# Fitting a helical minibinder to a DUF551 protein

An arginine stands on a loop of the target, a DUF551 domain-containing protein from Pseudomonadaceae, where it meets acidic side chains from a 68-residue minibinder. We follow that binder through rounds of mutation, each made on the best design so far, the current lead. All structures and effects here are computed predictions, not measurements.

Target sequence: MSDWISVNDDRRPEHRCDLLVSVKYIRRYENEDGSQAEEEGSEVAMGEYVPICNHRALSYFDSYSAPHGDDWWITHWQPLPAPPTE

Starting binder: SSRAEILAAMAEIDAIIDGYASTLQMYIDLTKATESPEDYREYRSEIRALTPILNELDAQFDELEALL

Folding the sequences together gives this model.
């Protein structure tokens, strides 16, 4: 079973690929009494490892979805599991 | 000569890449350090905007290099 790798770790995939990302998010809303509230959460999403400009070895991780709004960030990644071999 | 002109064009593209890559590296580093979702959203937007620019310049460099 694969472990989650922090985006602050130096490990990276060898090439551009789809992978799993761990996404933290803040969802903001108004309670029935008019007060403001924030809810933090985490979820697993399909994401992408994006190497940029091979001559400079730049890269980042991205997510294909943002179902809880735009206040999100990626904390970890892991490879997609291999398909069944049956 | 054609070779000298190709090398000069490659050096010019490389200098432009250095400027954009420095900016992109700054935003990548900021995404690792920030605890602000609003700031993360801004840095993400900048990274996404810079990515196609750098990839195009990198491709132009590679095309010239292949002529050598």
């Amino acid at each position: 079973m694969s472990d989650w790798i922090s985006v602050n770790d130096d490990r990276r995939p060898e090439h551009r690929c789809d992978l799993l990302v761990s996404v933290k998010y803040i969802r903001r809303y108004e309670n029935e009494d008019g007060s403001q509230a924030e809810e933090e959460g985490s979820e697993v999403a399909m994401g992408e490892y994006v190497p940029i400009c091979n001559h400079r070895a730049l890269s980042y991780f991205d997510s294909y979805s943002a179902p809880h709004g735009d206040d999100w960030w990626i904390t970890h990644w892991q490879p997609l599991p291999a398909p069944p071999t049956e | 000569s054609s070779r000298a002109e190709i090398l000069a064009a490659m050096a010019e593209i490389d200098a432009i890449i250095d400027g954009y890559a420095s900016t992109l590296q700054m935003y990548i580093d900021l995404t690792k350090a920030t605890e602000s979702p609003e700031d993360y959203r801004e840095y993400r937007s900048e990274i996404r905007a810079l990515t196609p620019i750098l990839n195009e310049l990198d491709a132009q460099f590679d095309e010239l290099e292949a002529l050598l």

That arginine is target R56, which forms salt bridges with D14 and D18 on the binder's first helix. The second helix runs from target D70–W73, across Y60 and I52, to H55.

## The middle of the interface and the first helix

In round 1, I47→P appears detrimental to predicted binding. Proline keeps the isoleucine's contact with target Y60, and binder R48 now meets that ring too. The likely cost lies in the backbone: proline lacks the amide hydrogen needed in the middle of helix 2.

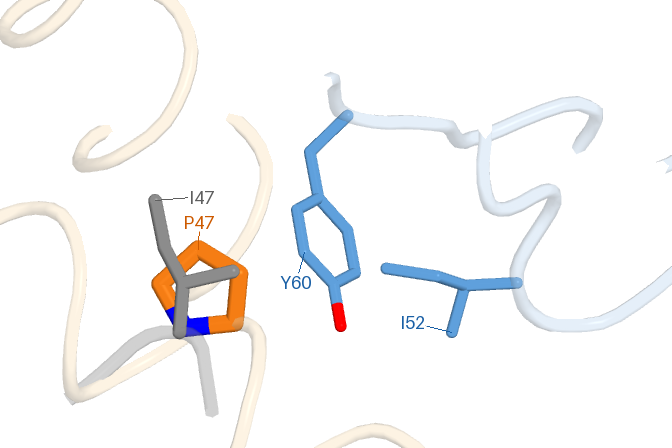
I47→P near target I52 and Y60, with the old side chain gray, the new one orange and target residues blue. Only one of the repeated predictions is pictured each time, with dashes for its possible hydrogen bonds; the text follows the consensus of the predictions, so the two can differ.

In round 2, K32→N + T51→R is predicted to leave binding about level with the current lead. On helix 1, N32 removes a positive charge near target R12 and just grazes N8. On helix 2, R51 keeps contact with target I52, adds V50 and pairs with E48, but approaches the positive R16. Attraction and repulsion may cancel.

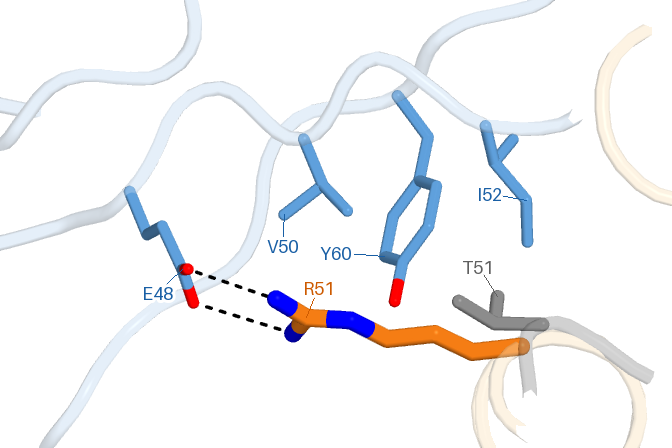
T51→R beside target E48, V50, I52 and Y60.

Where D14→W is made, in round 3, modelled affinity is preserved. The aspartate's salt bridge and backbone hydrogen bond with target R56 give way to a ring lying against H55 and R56, while binder I17 loses touch with R56. The broad aromatic surface plausibly makes up for the lost polar bonds.

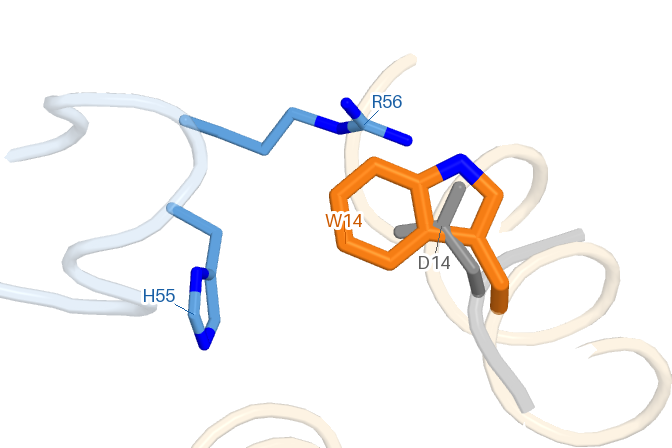
D14→W beside target H55 and R56.

Introduce G19→A in round 4 and you get no real shift in predicted binding. Alanine generally suits a helix better than glycine, but neither makes steady contact with the target from this spot on helix 1.

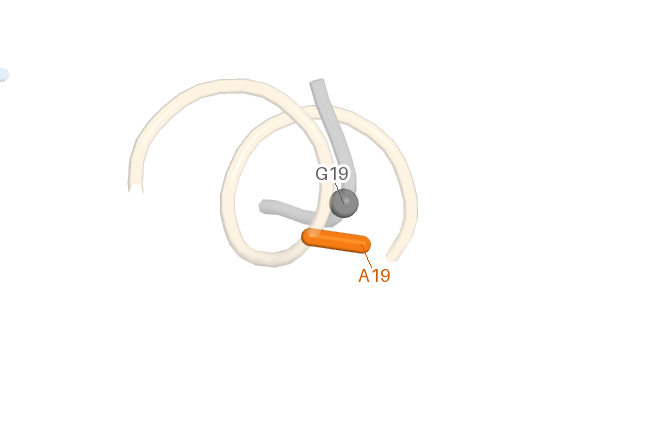
G19→A, with no target residue close enough to draw.

The computed verdict on round 5's I28→L is an improvement. On helix 1, isoleucine rests against target L58, whereas leucine lightly brushes L58, S59 and Y60. Binder T51 gains contact with target Y60, and binder K32 no longer sits near target R12. Binder A21 loses target R56, and binder Y40 its hydrogen bond to target I74. Leucine's different branching may let the helices settle more comfortably. This variant becomes the current lead.

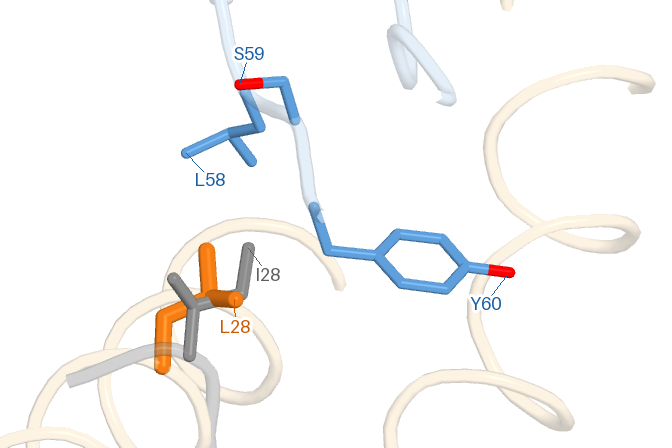
I28→L beside target L58, S59 and Y60.

## The flanks of the helices

In round 6, I13→L appears inconsequential for predicted binding. Neither isomer engages the target from this helix 1 position, so the interface has little reason to respond.

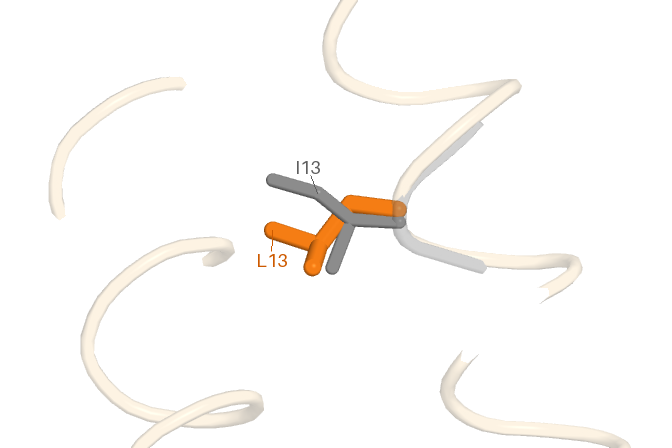
I13→L, with no target residue near enough to show.

Round 7's A59→D is predicted to leave the binder on a par with the current lead. The new charge on helix 2, like the alanine before it, has no steady partner on the target.

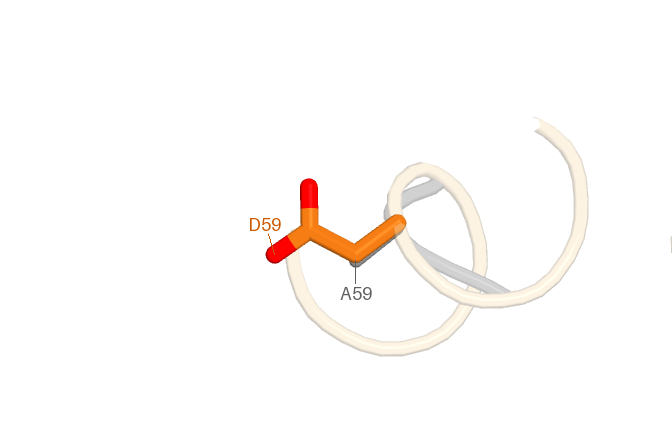
A59→D, with no target residue within drawing range.

## Along the second helix

Where R44→W is made, in round 8, predicted affinity slips. Arginine hydrogen-bonds to the backbone of target D70 and W72 and lies against W72. Tryptophan gives this up to lean on target Y60. Binder N55 gains backbone bonds to target P51 and I52, but binder L24 loses target L58, and binder P37 loses I26 and W73. A rigid ring probably cannot reproduce arginine's reach to the backbone carbonyls.

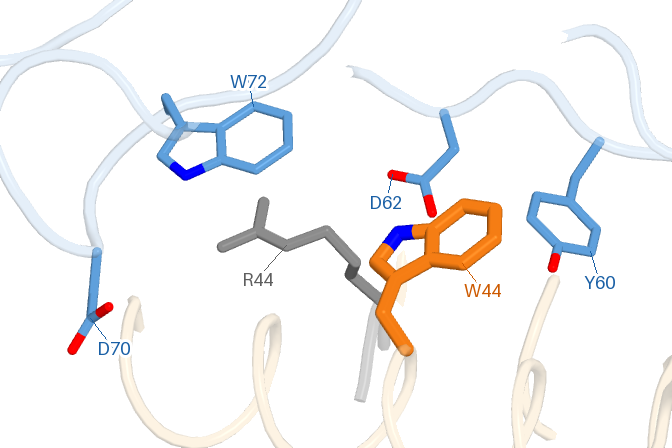
R44→W among target Y60, D62, D70 and W72.

Introduce R44→Y in round 9 and you get a decline in modelled binding. Tyrosine also turns to target Y60 and hydrogen-bonds to the backbone of target F61. Binder Y40 and R41 gain backbone bonds to target I74 and D70, while binder E38 loses its salt bridge with target R28. Both aromatics abandon arginine's links to D70 and W72, suggesting that those links outweigh the replacements.

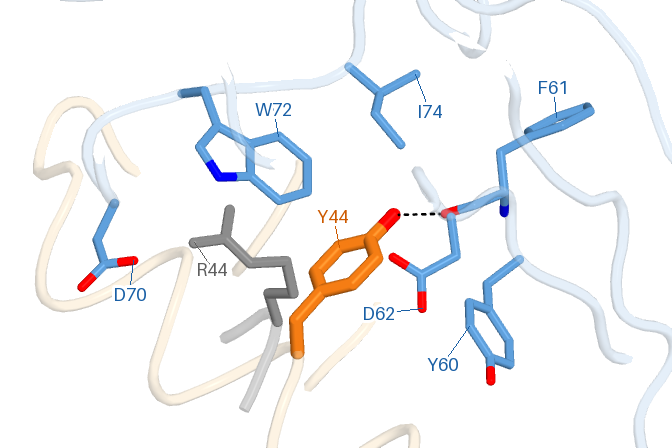
R44→Y among target Y60, F61, D70 and W72.

The prediction for round 10's F61→Y is a neutral change. The binder's phenylalanine touches target H55, while tyrosine makes no lasting contact. This contact at the edge of the site seems to contribute little.

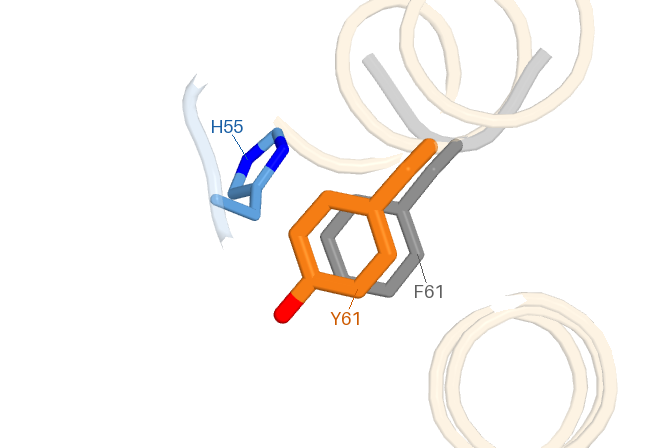
Binder F61→Y near target H55.

Judged against the current lead, round 11's P37→L variant has a looser predicted hold. Leucine meets the same target residues as proline: I26, D71 and W73. Binder A21 regains target R56, but binder E38 loses target R28, and binder N55 loses its bond to the target C53 backbone. The local contacts do not explain the result; proline may help shape the start of helix 2.

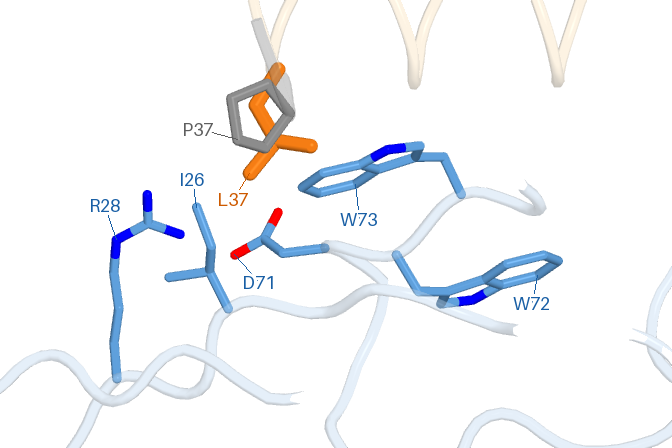
P37→L beside target I26, R28, D71 and W73.

## Around the target's R56 loop and adjoining strand

In round 12, S2→E + S22→D appears detrimental to computed binding. Position 2, in a binder loop, stays clear of the target. On helix 1, D22 forms a salt bridge with target R56 where serine had no partner, while binder D14 and I17 lose their hold on R56. The new acid may draw the arginine away, though neither mutation is tested alone.

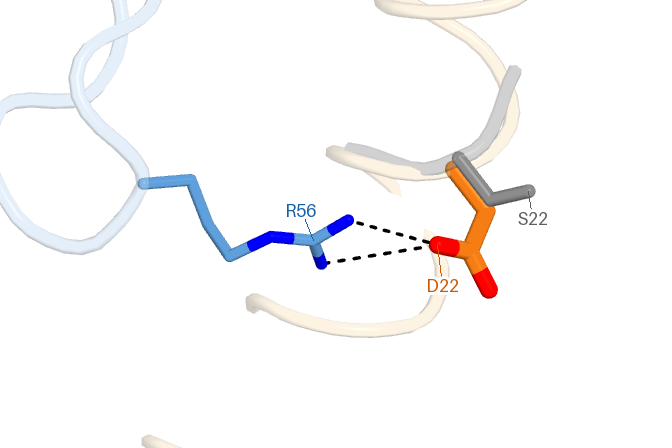
S22→D beside target R56.

In round 13, T23→E + N55→Q is predicted to make a better binder than the current lead. Position 23 on helix 1 has no steady target contact before or after. On helix 2, Q55 stays against target I52 but hydrogen-bonds to the backbone of P51 instead of C53, and binder A21 regains target R56. The longer amide may fit this strand better, but the credit belongs to the pair. Both mutations are carried forward.

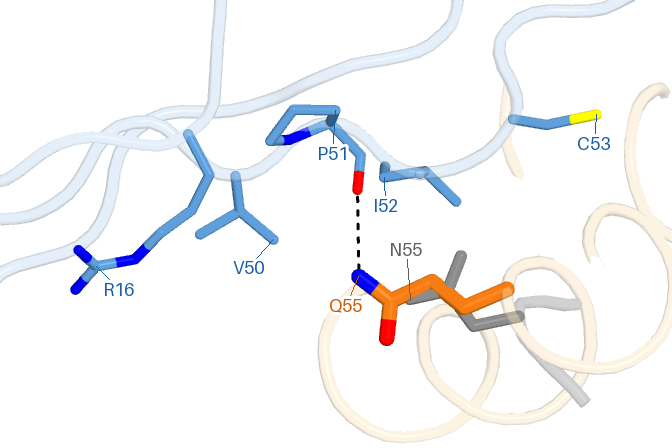
N55→Q beside target V50, P51, I52 and C53.

## The rim of the interface

Where K32→A is made, in round 14, expected affinity is preserved. In the current lead this lysine only skims target N8, and alanine does the same, so there seems little to lose by shortening it.

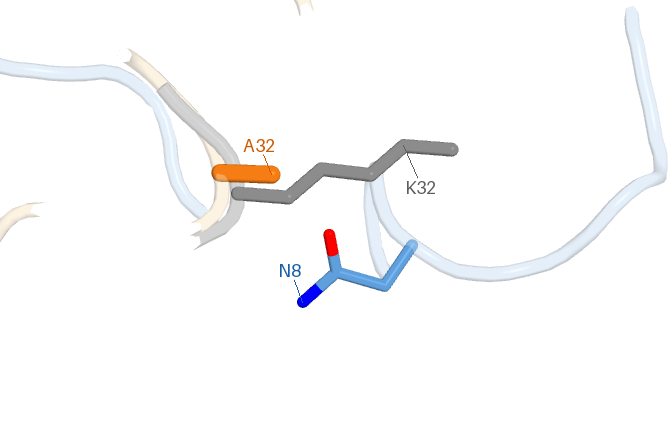
K32→A near target N8.

Introduce D14→W + Q55→F in round 15 and you get a decline in predicted binding. W14 touches target H55 but gives up the bonds to R56. F55 stays against target I52, yet its ring cannot hydrogen-bond to P51. Elsewhere, binder I17 and D58 lose contact with target R56 and C53, binder L28 settles against target L58, and binder T51 trades packing for a hydrogen bond with target Y60. Since D14→W alone was neutral, suspicion falls on Q55→F, although that test used an earlier lead.

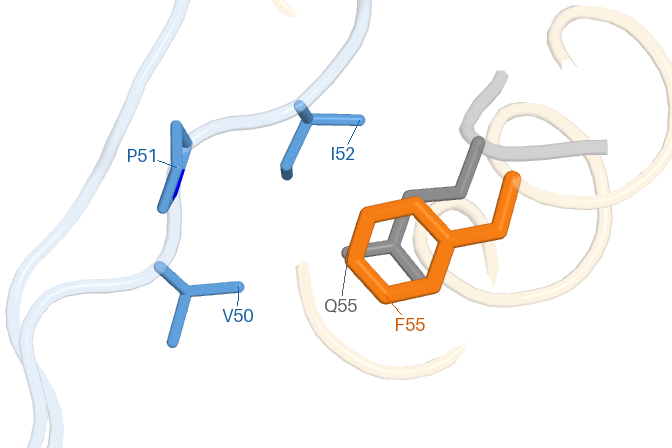
Q55→F beside target V50, P51 and I52.

## Near the target's D70–D71 loop

The computed verdict on round 16's E38→N is a neutral change. The salt bridge from helix 2 to target R28 disappears, leaving a glancing contact with target D71. That bridge looks dispensable, so its loss alone is unlikely to explain rounds 9 and 11.

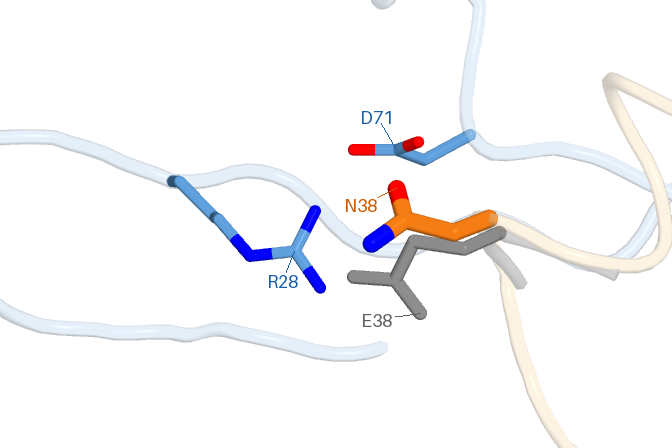
E38→N near target R28 and D71.

Judged against the current lead, round 17's Y40→K variant has a firmer predicted hold. Tyrosine rests on target W73, whereas lysine lies along D71 and forms a salt bridge with it. Binder R41 now pairs with target D70, binder P37 moves from I26 and W73 toward D70, binder I17 gains target C53, and binder Q25 loses target L58. The added positive charge seems to draw this end of helix 2 onto the acidic loop. The mutation is kept.

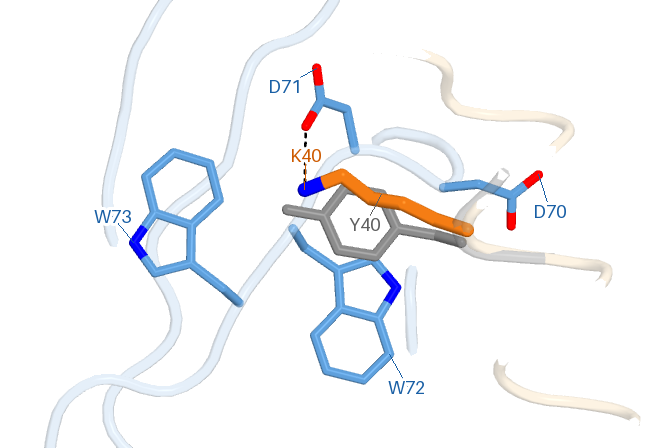
Y40→K near target D70, D71, W72 and W73, with the old binder laid onto the new pose.

## The whole interface

The best design carries T23→E + I28→L + Y40→K + N55→Q. It is predicted to bind far better than the starting design, and its interface is modelled with confidence.

Final binder: SSRAEILAAMAEIDAIIDGYASELQMYLDLTKATESPEDKREYRSEIRALTPILQELDAQFDELEALL

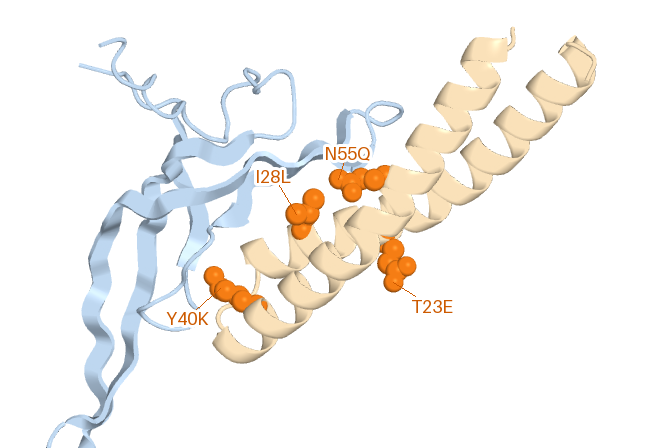
The final complex, with the target pale blue, the binder pale orange and side chains that differ from the start as orange spheres.

The predictions favor a binder that matches each charged loop of the target. Toward target D70 and D71, they favor long, positive side chains: binder K40 and R41 for salt bridges, and R44 for bonds to the backbone of D70 and W72. Toward target R56, the best design keeps the acids D14 and D18, supported by I17 and A21, although tryptophan at 14 is tolerated in the starting design.

Between those loops, binder L24, I47, T51 and L54 cover target I52, L58 and Y60, and binder R48 pairs with target D62. Leucine is preferred to isoleucine at binder position 28. Glutamine at 55, introduced together with E23, offers a hydrogen bond to the target's strand backbone.

The predictions argue against proline at binder position 47, leucine in place of P37 and aromatics at 44. Less certainly, since these came in pairs, they also disfavor a competing acid at 22 and phenylalanine at 55. Single mutations away from the interface change little, and a new contact is best judged alongside the contacts it displaces.